# Side-chain replacements in a minibinder against a DUF3791 protein

The target is a DUF3791 domain-containing protein from Bacillota, possibly just one domain of it.

Target sequence: MNKKSEIVFMQVRLLRLASEEWHMPIQKVNILFDQYGILKFIEDCYDVFHMEGDYAVFDEIKTLLKNKGVDVSAEII

Starting design, a 73-residue minibinder: SELREEIEKIAEVLEKMEEKLEEFEKDLEELKKSGDEEAQETLVKLGSEVIKEFQEQMETLEKRVERLEKELN

Structure prediction before any mutation:
Amino acid sequence: MNKKSEIVFMQVRLLRLASEEWHMPIQKVNILFDQYGILKFIEDCYDVFHMEGDYAVFDEIKTLLKNKGVDVSAEII
Amino acid sequence: SELREEIEKIAEVLEKMEEKLEEFEKDLEELKKSGDEEAQETLVKLGSEVIKEFQEQMETLEKRVERLEKELN
């Protein structure tokens, strides 16, 4: 499978993982990820991220959002 | 035998690809239900292309298994 497809698979997997972890509808997670460039972040870092595992990638995403001043707890429910 | 091992390896890859595709399709359908347009539209369009490409790859592997099974028999 080509790299473009693998990136999209990872992007959707992380949307689902964040949706489950934050109890947030996946549509809202997608808006949040797009707003803060998370989908592009995953794309740009794919060569490293595909070797780490999804929970490690999610930790990187949480760190990035925290550094941008995003409080995800304000978005839950 | 090496041929039998190759068939089994490809079959395992196909099974994982089917599971991955099913999960992806479920998540993509959920994203399509959203009313939010720009972010959803791009990802849904790319996802549809990914599904087609993945299905073509699975079909290629299925044909390879069929060919190898004929060689075994």
């Amino acid at each position: 499978m080509n790299k473009k497809s693998e990136i999209v698979f990872m992007q959707v997997r992380l949307l689902r993982l964040a949706s489950e972890e934050w109890h947030m509808p996946i549509q809202k997670v997608n808006i949040l990820f797009d707003q803060y460039g998370i989908l592009k972040f995953i794309e740009d870092c794919y060569d490293v991220f595909h070797m780490e595992g999804d929970y490690a990638v999610f930790d990187e995403i949480k760190t990035l959002l925290k550094n941008k001043g995003v409080d995800v707890s304000a978005e839950i429910i | 035998s090496e041929l039998r091992e190759e068939i089994e390896k490809i079959a395992e890859v196909l099974e994982k690809m089917e599971e991955k595709l099913e999960e992806f399709e479920k998540d993509l359908e959920e994203l399509k239900k959203s009313g939010d347009e720009e972010a959803q539209e791009t990802l849904v369009k790319l996802g549809s292309e990914v599904i087609k490409e993945f299905q073509e790859q699975m079909e290629t592997l299925e044909k390879r298994v069929e060919r190898l099974e004929k060689e075994l028999n």

The binder lays two helices and their connecting loop against a mostly helical site. Its Phe24, Leu43, Val50 and Phe54 cover a hydrophobic patch formed by target Val8, Phe9 and Val12. Its Glu23 and Asp27 pair with target Arg16, while its Glu53 and Gln57 reach the target's N-terminus.

All structures and binding effects here are computed, not observed. Each step makes replacements in the reference, the best design so far, and is compared with it.

## 1. p.Asp36Glu + p.Glu53Ala

Loop residue Asp36 rests on target Ile31, and Glu53 in helix 2 hydrogen-bonds to target Asn2 and Ser5. With this pair, the binder is predicted to bind less avidly. No reliable pose emerges. Alanine cannot make those side-chain hydrogen bonds, a plausible cost, though the loop replacement may contribute.

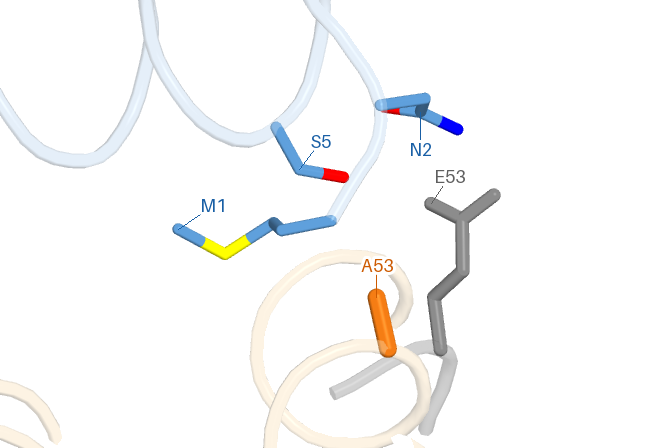
Close-up of p.Glu53Ala by target Met1, Asn2 and Ser5, with the old side chain gray, the new one orange and target residues blue. The close-ups each come from a single predicted structure, whose polar contacts are dashed; the text goes by what most predictions agree on, which may be fewer bonds.

## 2. p.Gln40Met + p.Leu46Glu

In helix 2, Gln40 grazes target Gln27 and Asn30, and Leu46 grazes target Lys4 and Val8. The computed verdict: probably a worse binder. Its placement is uncertain. Removing an amide from polar surroundings or putting a charge beside a valine could each be responsible.

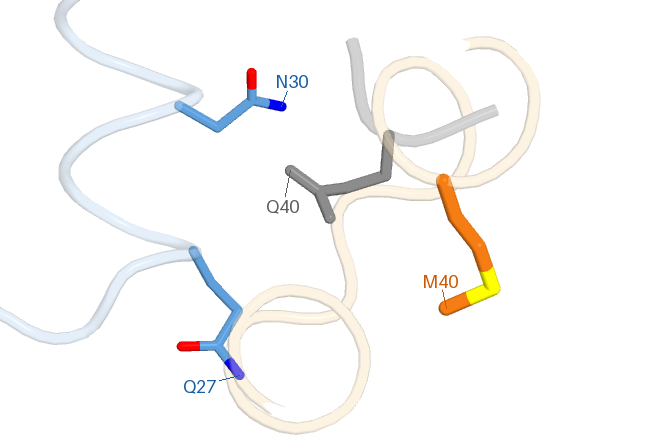
p.Gln40Met near target Gln27 and Asn30, overlaid on the earlier design's pose.

## 3. p.Thr42Arg

Thr42, in helix 2, has no lasting contact with the target. Here is what the replacement does: it raises predicted affinity. Arg42 forms a salt bridge with target Asp34, and binder Glu37 takes over from Asp36 against target Ile31. The long, positive side chain probably reaches a charge that threonine could not. This variant becomes the reference.

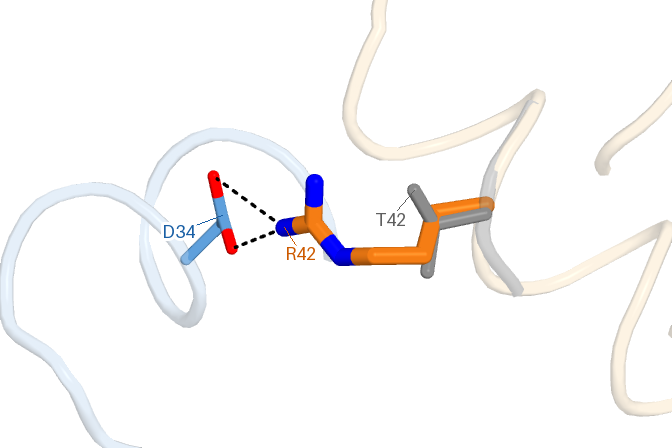
p.Thr42Arg beside target Asp34.

## 4. p.Gln57Glu

Gln57, in helix 2, lies against target Met1 and hydrogen-bonds to its backbone. Compared with the reference, p.Gln57Glu is predicted to preserve affinity. Glutamate keeps both contacts, presumably because its shape is so similar. The reference stays.

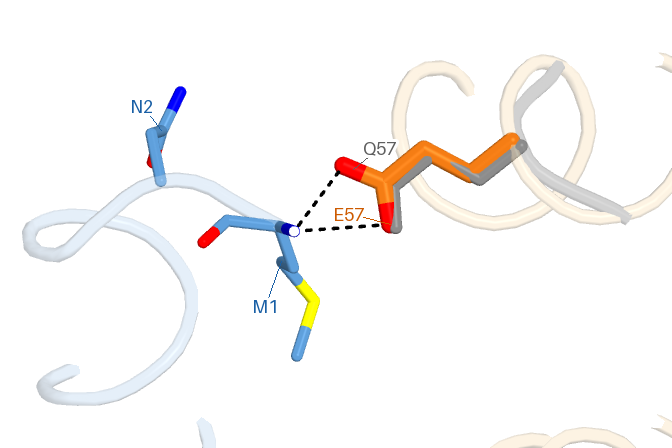
p.Gln57Glu with target Met1 and Asn2.

## 5. p.Lys45Glu + p.Val50Ala

In helix 2, Lys45 makes no steady contact, while Val50 sits on target Ser5, Val8 and Phe9. With these replacements, the binder is expected to bind much as before. Glu45 stays free, and Ala50 loses only target Val8, suggesting that a small side chain suffices. Neither is kept.

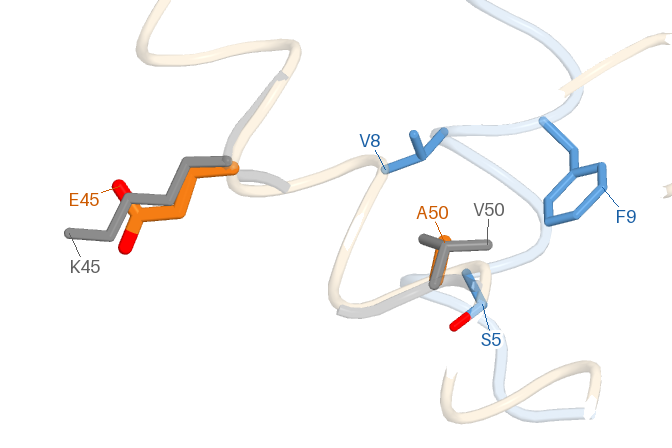
p.Val50Ala and p.Lys45Glu, with target Ser5, Val8 and Phe9.

## 6. p.Gln57Tyr

Gln57 again starts with its packing and backbone hydrogen bond at target Met1. The prediction: probably a much worse binder. The model cannot dock it with confidence. Since glutamate is tolerated, the bulky, rigid ring may fit poorly at the target's N-terminus.

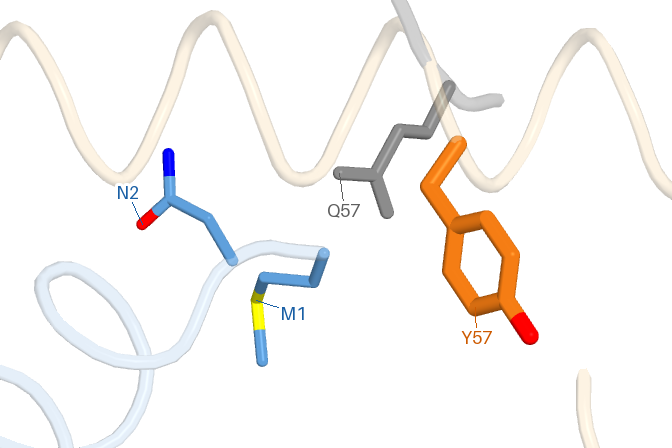
p.Gln57Tyr with target Met1 and Asn2.

## 7. p.Arg42Lys + p.Val50Leu

Arg42 pairs with target Asp34, and Val50 contacts target Ser5, Val8 and Phe9. Together, the replacements lower computed affinity sharply. No dependable pose remains. Leucine may crowd the target helix, or lysine may hold the aspartate less well than arginine's forked tip does.

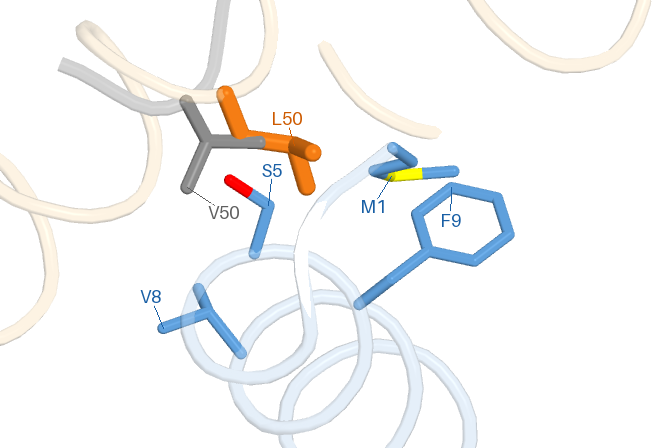
p.Val50Leu among target Met1, Ser5, Val8 and Phe9.

## 8. p.Gln40Asn + p.Leu43Ile

In the current reference, Gln40 hydrogen-bonds to the backbone of target Gln27 and leans on target Asn30. Nearby Leu43 only brushes target Val8, Gln11, Val12, Leu15 and Asn30. The pair is predicted to enhance affinity.

Asn40 now packs against target Gln27 and hydrogen-bonds to target Asn30, while Ile43 settles on target Val12. Binder Leu46 and Glu53 gain packing with target Val8 and Met1, respectively. The shorter amide and branched isoleucine may seat helix 2 more snugly, though their contributions cannot be separated. This is the new reference.

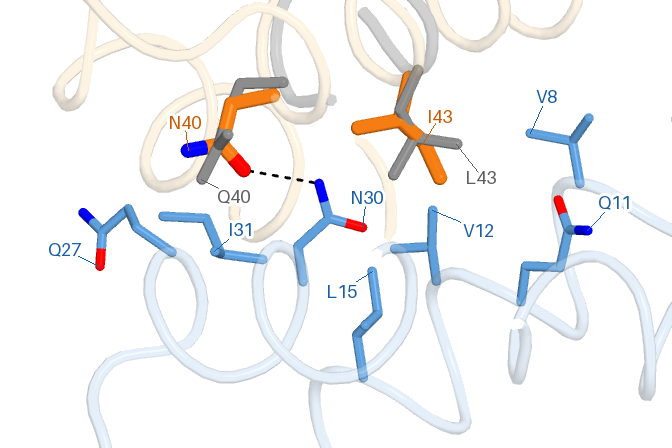
p.Gln40Asn and p.Leu43Ile with target Val8, Gln11, Val12, Leu15, Gln27, Asn30 and Ile31.

## 9. p.Phe24Leu + p.Val50Ala

Phe24, in helix 1, covers target Val8, Phe9 and Val12, and Val50 touches target Ser5, Val8 and Phe9. With both replaced, the binder is predicted to bind about as avidly. Ala50 keeps all three partners, Leu24 loses target Val8, and a salt bridge from binder Glu30 to target Arg16 lapses. Smaller nonpolar groups apparently cover the patch adequately. The reference is unchanged.

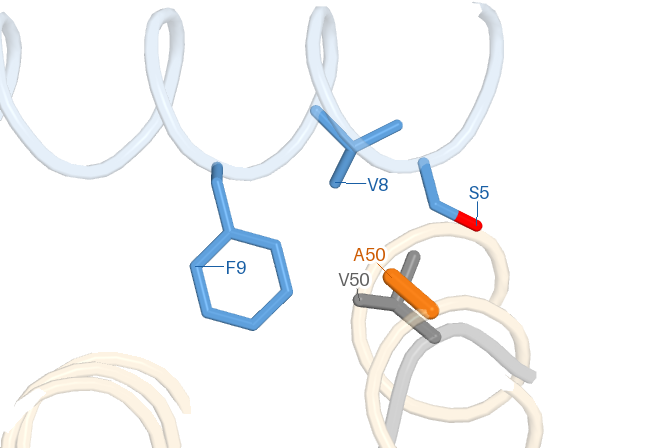
p.Val50Ala against target Ser5, Val8 and Phe9.

## 10. p.Lys16Arg + p.Glu53Asp + p.Phe54Arg

Binder Lys16, in helix 1, has no steady partner. Glu53 packs against target Met1 and hydrogen-bonds to target Asn2 and Ser5, and Phe54 contacts target Met1 and Phe9. The computed verdict: probably a neutral change.

The binder's new Arg16 stays free, and the shorter Asp53 holds only target Ser5. Arg54 still lies on target Phe9 and adds a salt bridge to target Glu6, while binder Lys20 leaves that ring. Gains and losses may cancel. Nothing carries forward.

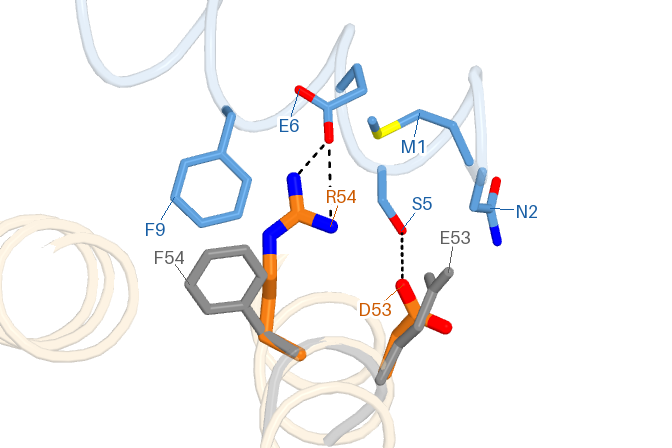
p.Glu53Asp and p.Phe54Arg with target Met1, Asn2, Ser5, Glu6 and Phe9.

## 11. p.Phe24His

Phe24 spans target Val8, Phe9 and Val12. This replacement lowers modelled affinity greatly. The binder finds no convincing pose. Burying histidine's polar nitrogens against a hydrophobic patch is a likely penalty.

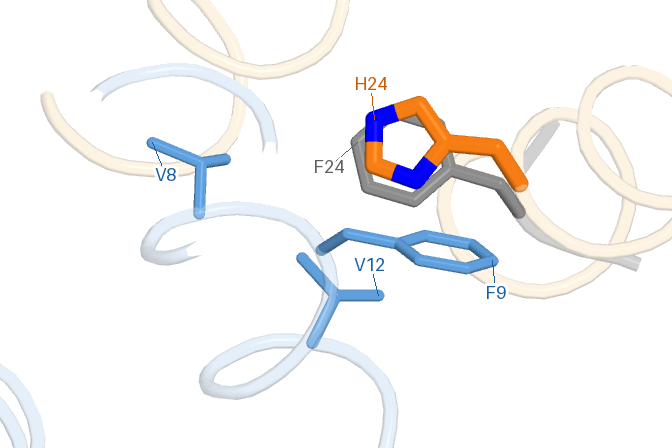
p.Phe24His with target Val8, Phe9 and Val12.

## 12. p.Asp27Asn + p.Leu31Met + p.Glu37Leu

In helix 1, Asp27 pairs with target Arg16 and touches target Val12 and Ile26, while Leu31 meets target Ile26 and Asn30. Loop residue Glu37 rests on target Ile31. The trio is predicted to reduce affinity severely. The pose becomes unreliable. Neutral asparagine cannot form the salt bridge, but the other replacements could also matter.

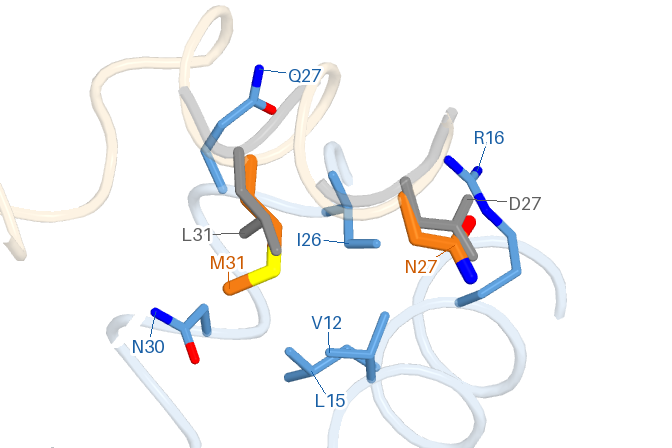
p.Asp27Asn and p.Leu31Met overlaid on the earlier design's pose, with target Val12, Leu15, Arg16, Ile26, Gln27 and Asn30.

## 13. p.Asp27Tyr + p.Glu53His + p.Gln57Phe

Asp27 bridges to target Arg16, while Glu53 and Gln57 hydrogen-bond around target Met1, Asn2 and Ser5. With these three replacements, the binder is expected to bind far less avidly. No trustworthy complex results. Rings displace three polar anchors at once, so lost bonds and crowding are both plausible.

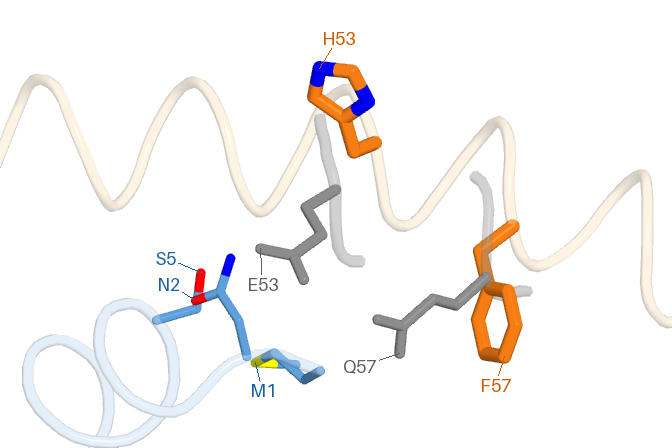
p.Glu53His and p.Gln57Phe overlaid on the earlier design's pose, with target Met1, Asn2 and Ser5.

## 14. p.Arg42Lys + p.Val50Tyr + p.Phe54Met

Arg42 holds target Asp34, and Val50 and Phe54 together cover target Met1, Ser5, Val8 and Phe9. The prediction: probably a far weaker binder. Its position is unresolved. As in step 7, a larger residue 50 accompanies Lys42, so crowding is suspected but not isolated.

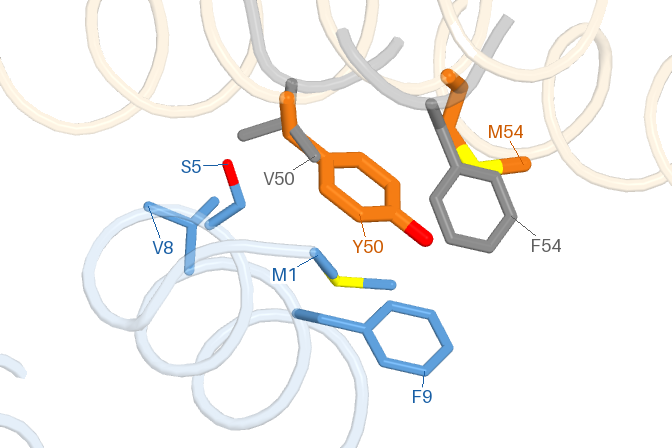
p.Val50Tyr and p.Phe54Met with target Met1, Ser5, Val8 and Phe9.

## 15. p.Phe24Tyr

Phe24 sits on target Val8, Phe9 and Val12. Adding a hydroxyl to it lowers predicted affinity steeply. No firm pose is found. Taken with the leucine and histidine results, this suggests a site that tolerates a smaller hydrocarbon but not a polar group.

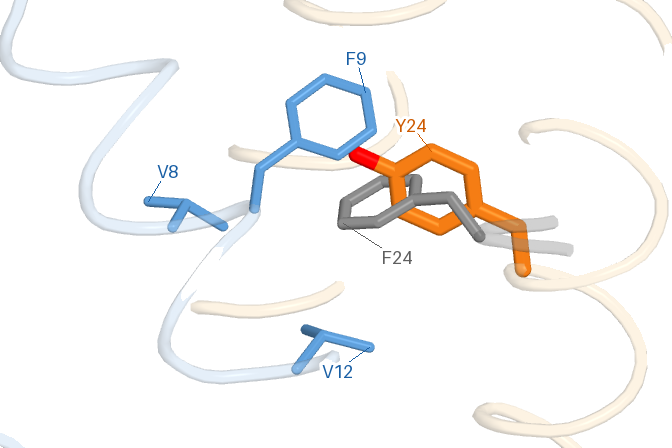
p.Phe24Tyr overlaid on the earlier design's pose, with target Val8, Phe9 and Val12.

## 16. p.Phe54Tyr

Phe54, in helix 2, lies against target Met1 and Phe9. Compared with the reference, p.Phe54Tyr is predicted to preserve affinity. Tyrosine keeps both contacts, although binder Glu53 slips off target Met1. This position probably lies at the rim, where a hydroxyl can reach water. The reference stands.

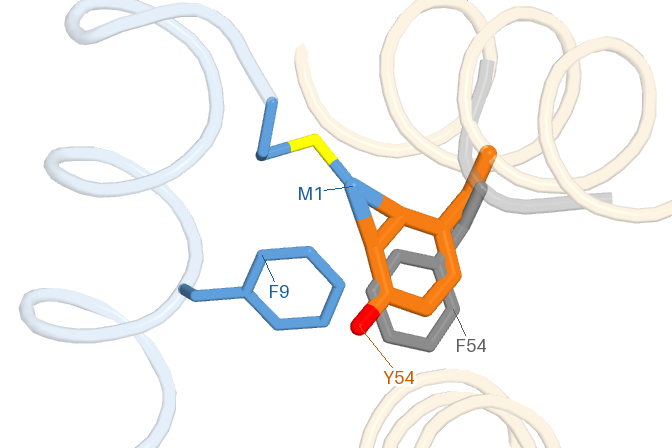
p.Phe54Tyr with target Met1 and Phe9.

## 17. p.Val50Ala + p.Phe54Arg + p.Gln57Glu

Val50 contacts target Ser5, Val8 and Phe9, Phe54 contacts target Met1 and Phe9, and Gln57 hydrogen-bonds to target Met1. With this combination, the binder is predicted to bind more avidly.

Ala50 retains target Ser5 and Phe9, Arg54 pairs with target Glu6 while lying on target Phe9, and Glu57 only skims target Met1 and Asn2. Binder Leu21 takes over from Lys20 at target Phe9, and Glu53 stops packing on target Met1.

Each replacement has appeared in a neutral step, so none earns sole credit. The new salt bridge may pay off here because Glu53, shortened in step 10, keeps its hydrogen bonds. This variant becomes the reference.

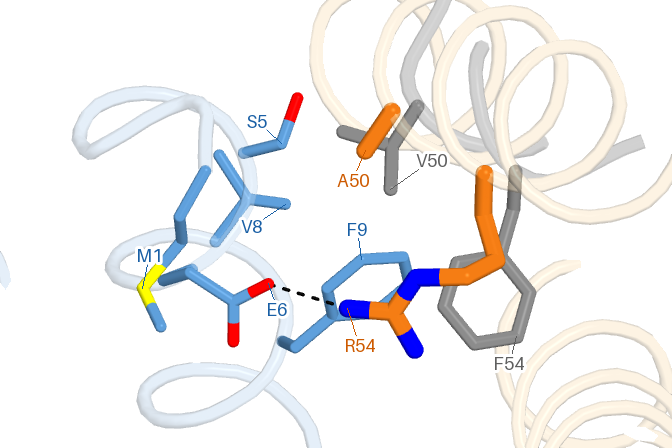
p.Val50Ala and p.Phe54Arg with target Met1, Ser5, Glu6, Val8 and Phe9.

## 18. p.Lys20Glu + p.Glu41Lys

Neither Lys20 in helix 1 nor Glu41 in helix 2 now contacts the target steadily. The computed verdict: probably a neutral change. The new side chains also stay clear, which likely explains why reversing their charges matters little. They are not kept.

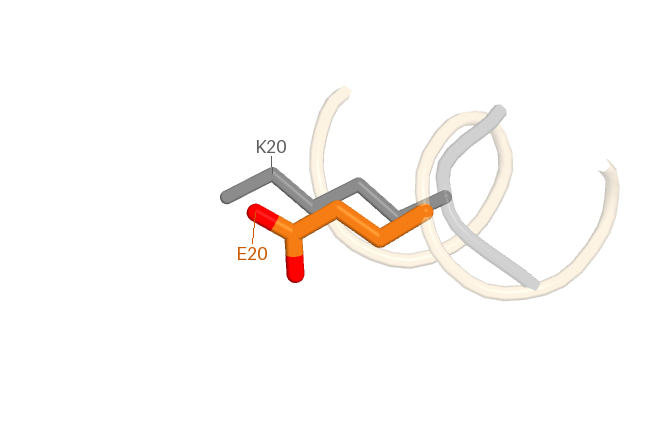
p.Lys20Glu, with no target residue near enough to draw.

## The final design

The best design comes from step 17 and carries p.Gln40Asn + p.Thr42Arg + p.Leu43Ile + p.Val50Ala + p.Phe54Arg + p.Gln57Glu. It is predicted to bind far better than the start, with a confidently modelled interface.

Final sequence: SELREEIEKIAEVLEKMEEKLEEFEKDLEELKKSGDEEANERIVKLGSEAIKERQEEMETLEKRVERLEKELN

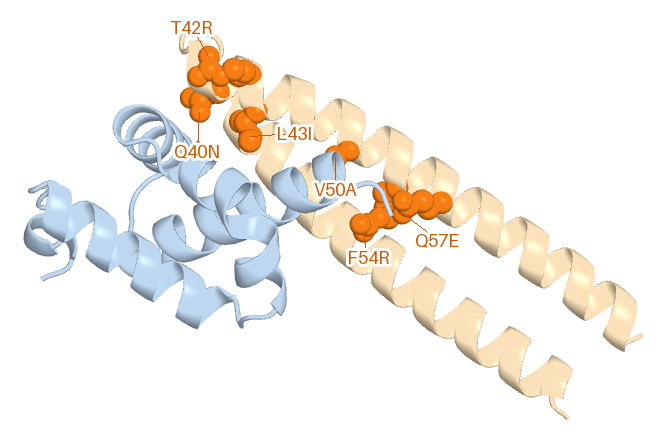
The final complex, with the target pale blue, the binder pale orange and side chains that differ from the start as orange spheres.

## What this target wants

The predictions favor nonpolar cover for target Val8, Phe9 and Val12, supplied by binder Leu21, Phe24, Ile43, Leu46 and a small residue at 50. Binder Leu31 extends that cover to target Ile26.

Around this core, they favor complementary charges: binder Asp27 and Glu30 for target Arg16, Arg42 for target Asp34, Glu49 for target Lys4, and Arg54 for target Glu6. Hydrogen bonds complete the rim, from binder Asn40 to target Asn30 and from binder Glu53 to target Asn2 and Ser5.

The clearest things to avoid are a polar ring at binder position 24 and tyrosine at 57. Enlarging residue 50, putting lysine at 42, and removing the acid at 27 or 53 also look unfavorable in the predictions, though each is tested only alongside other replacements.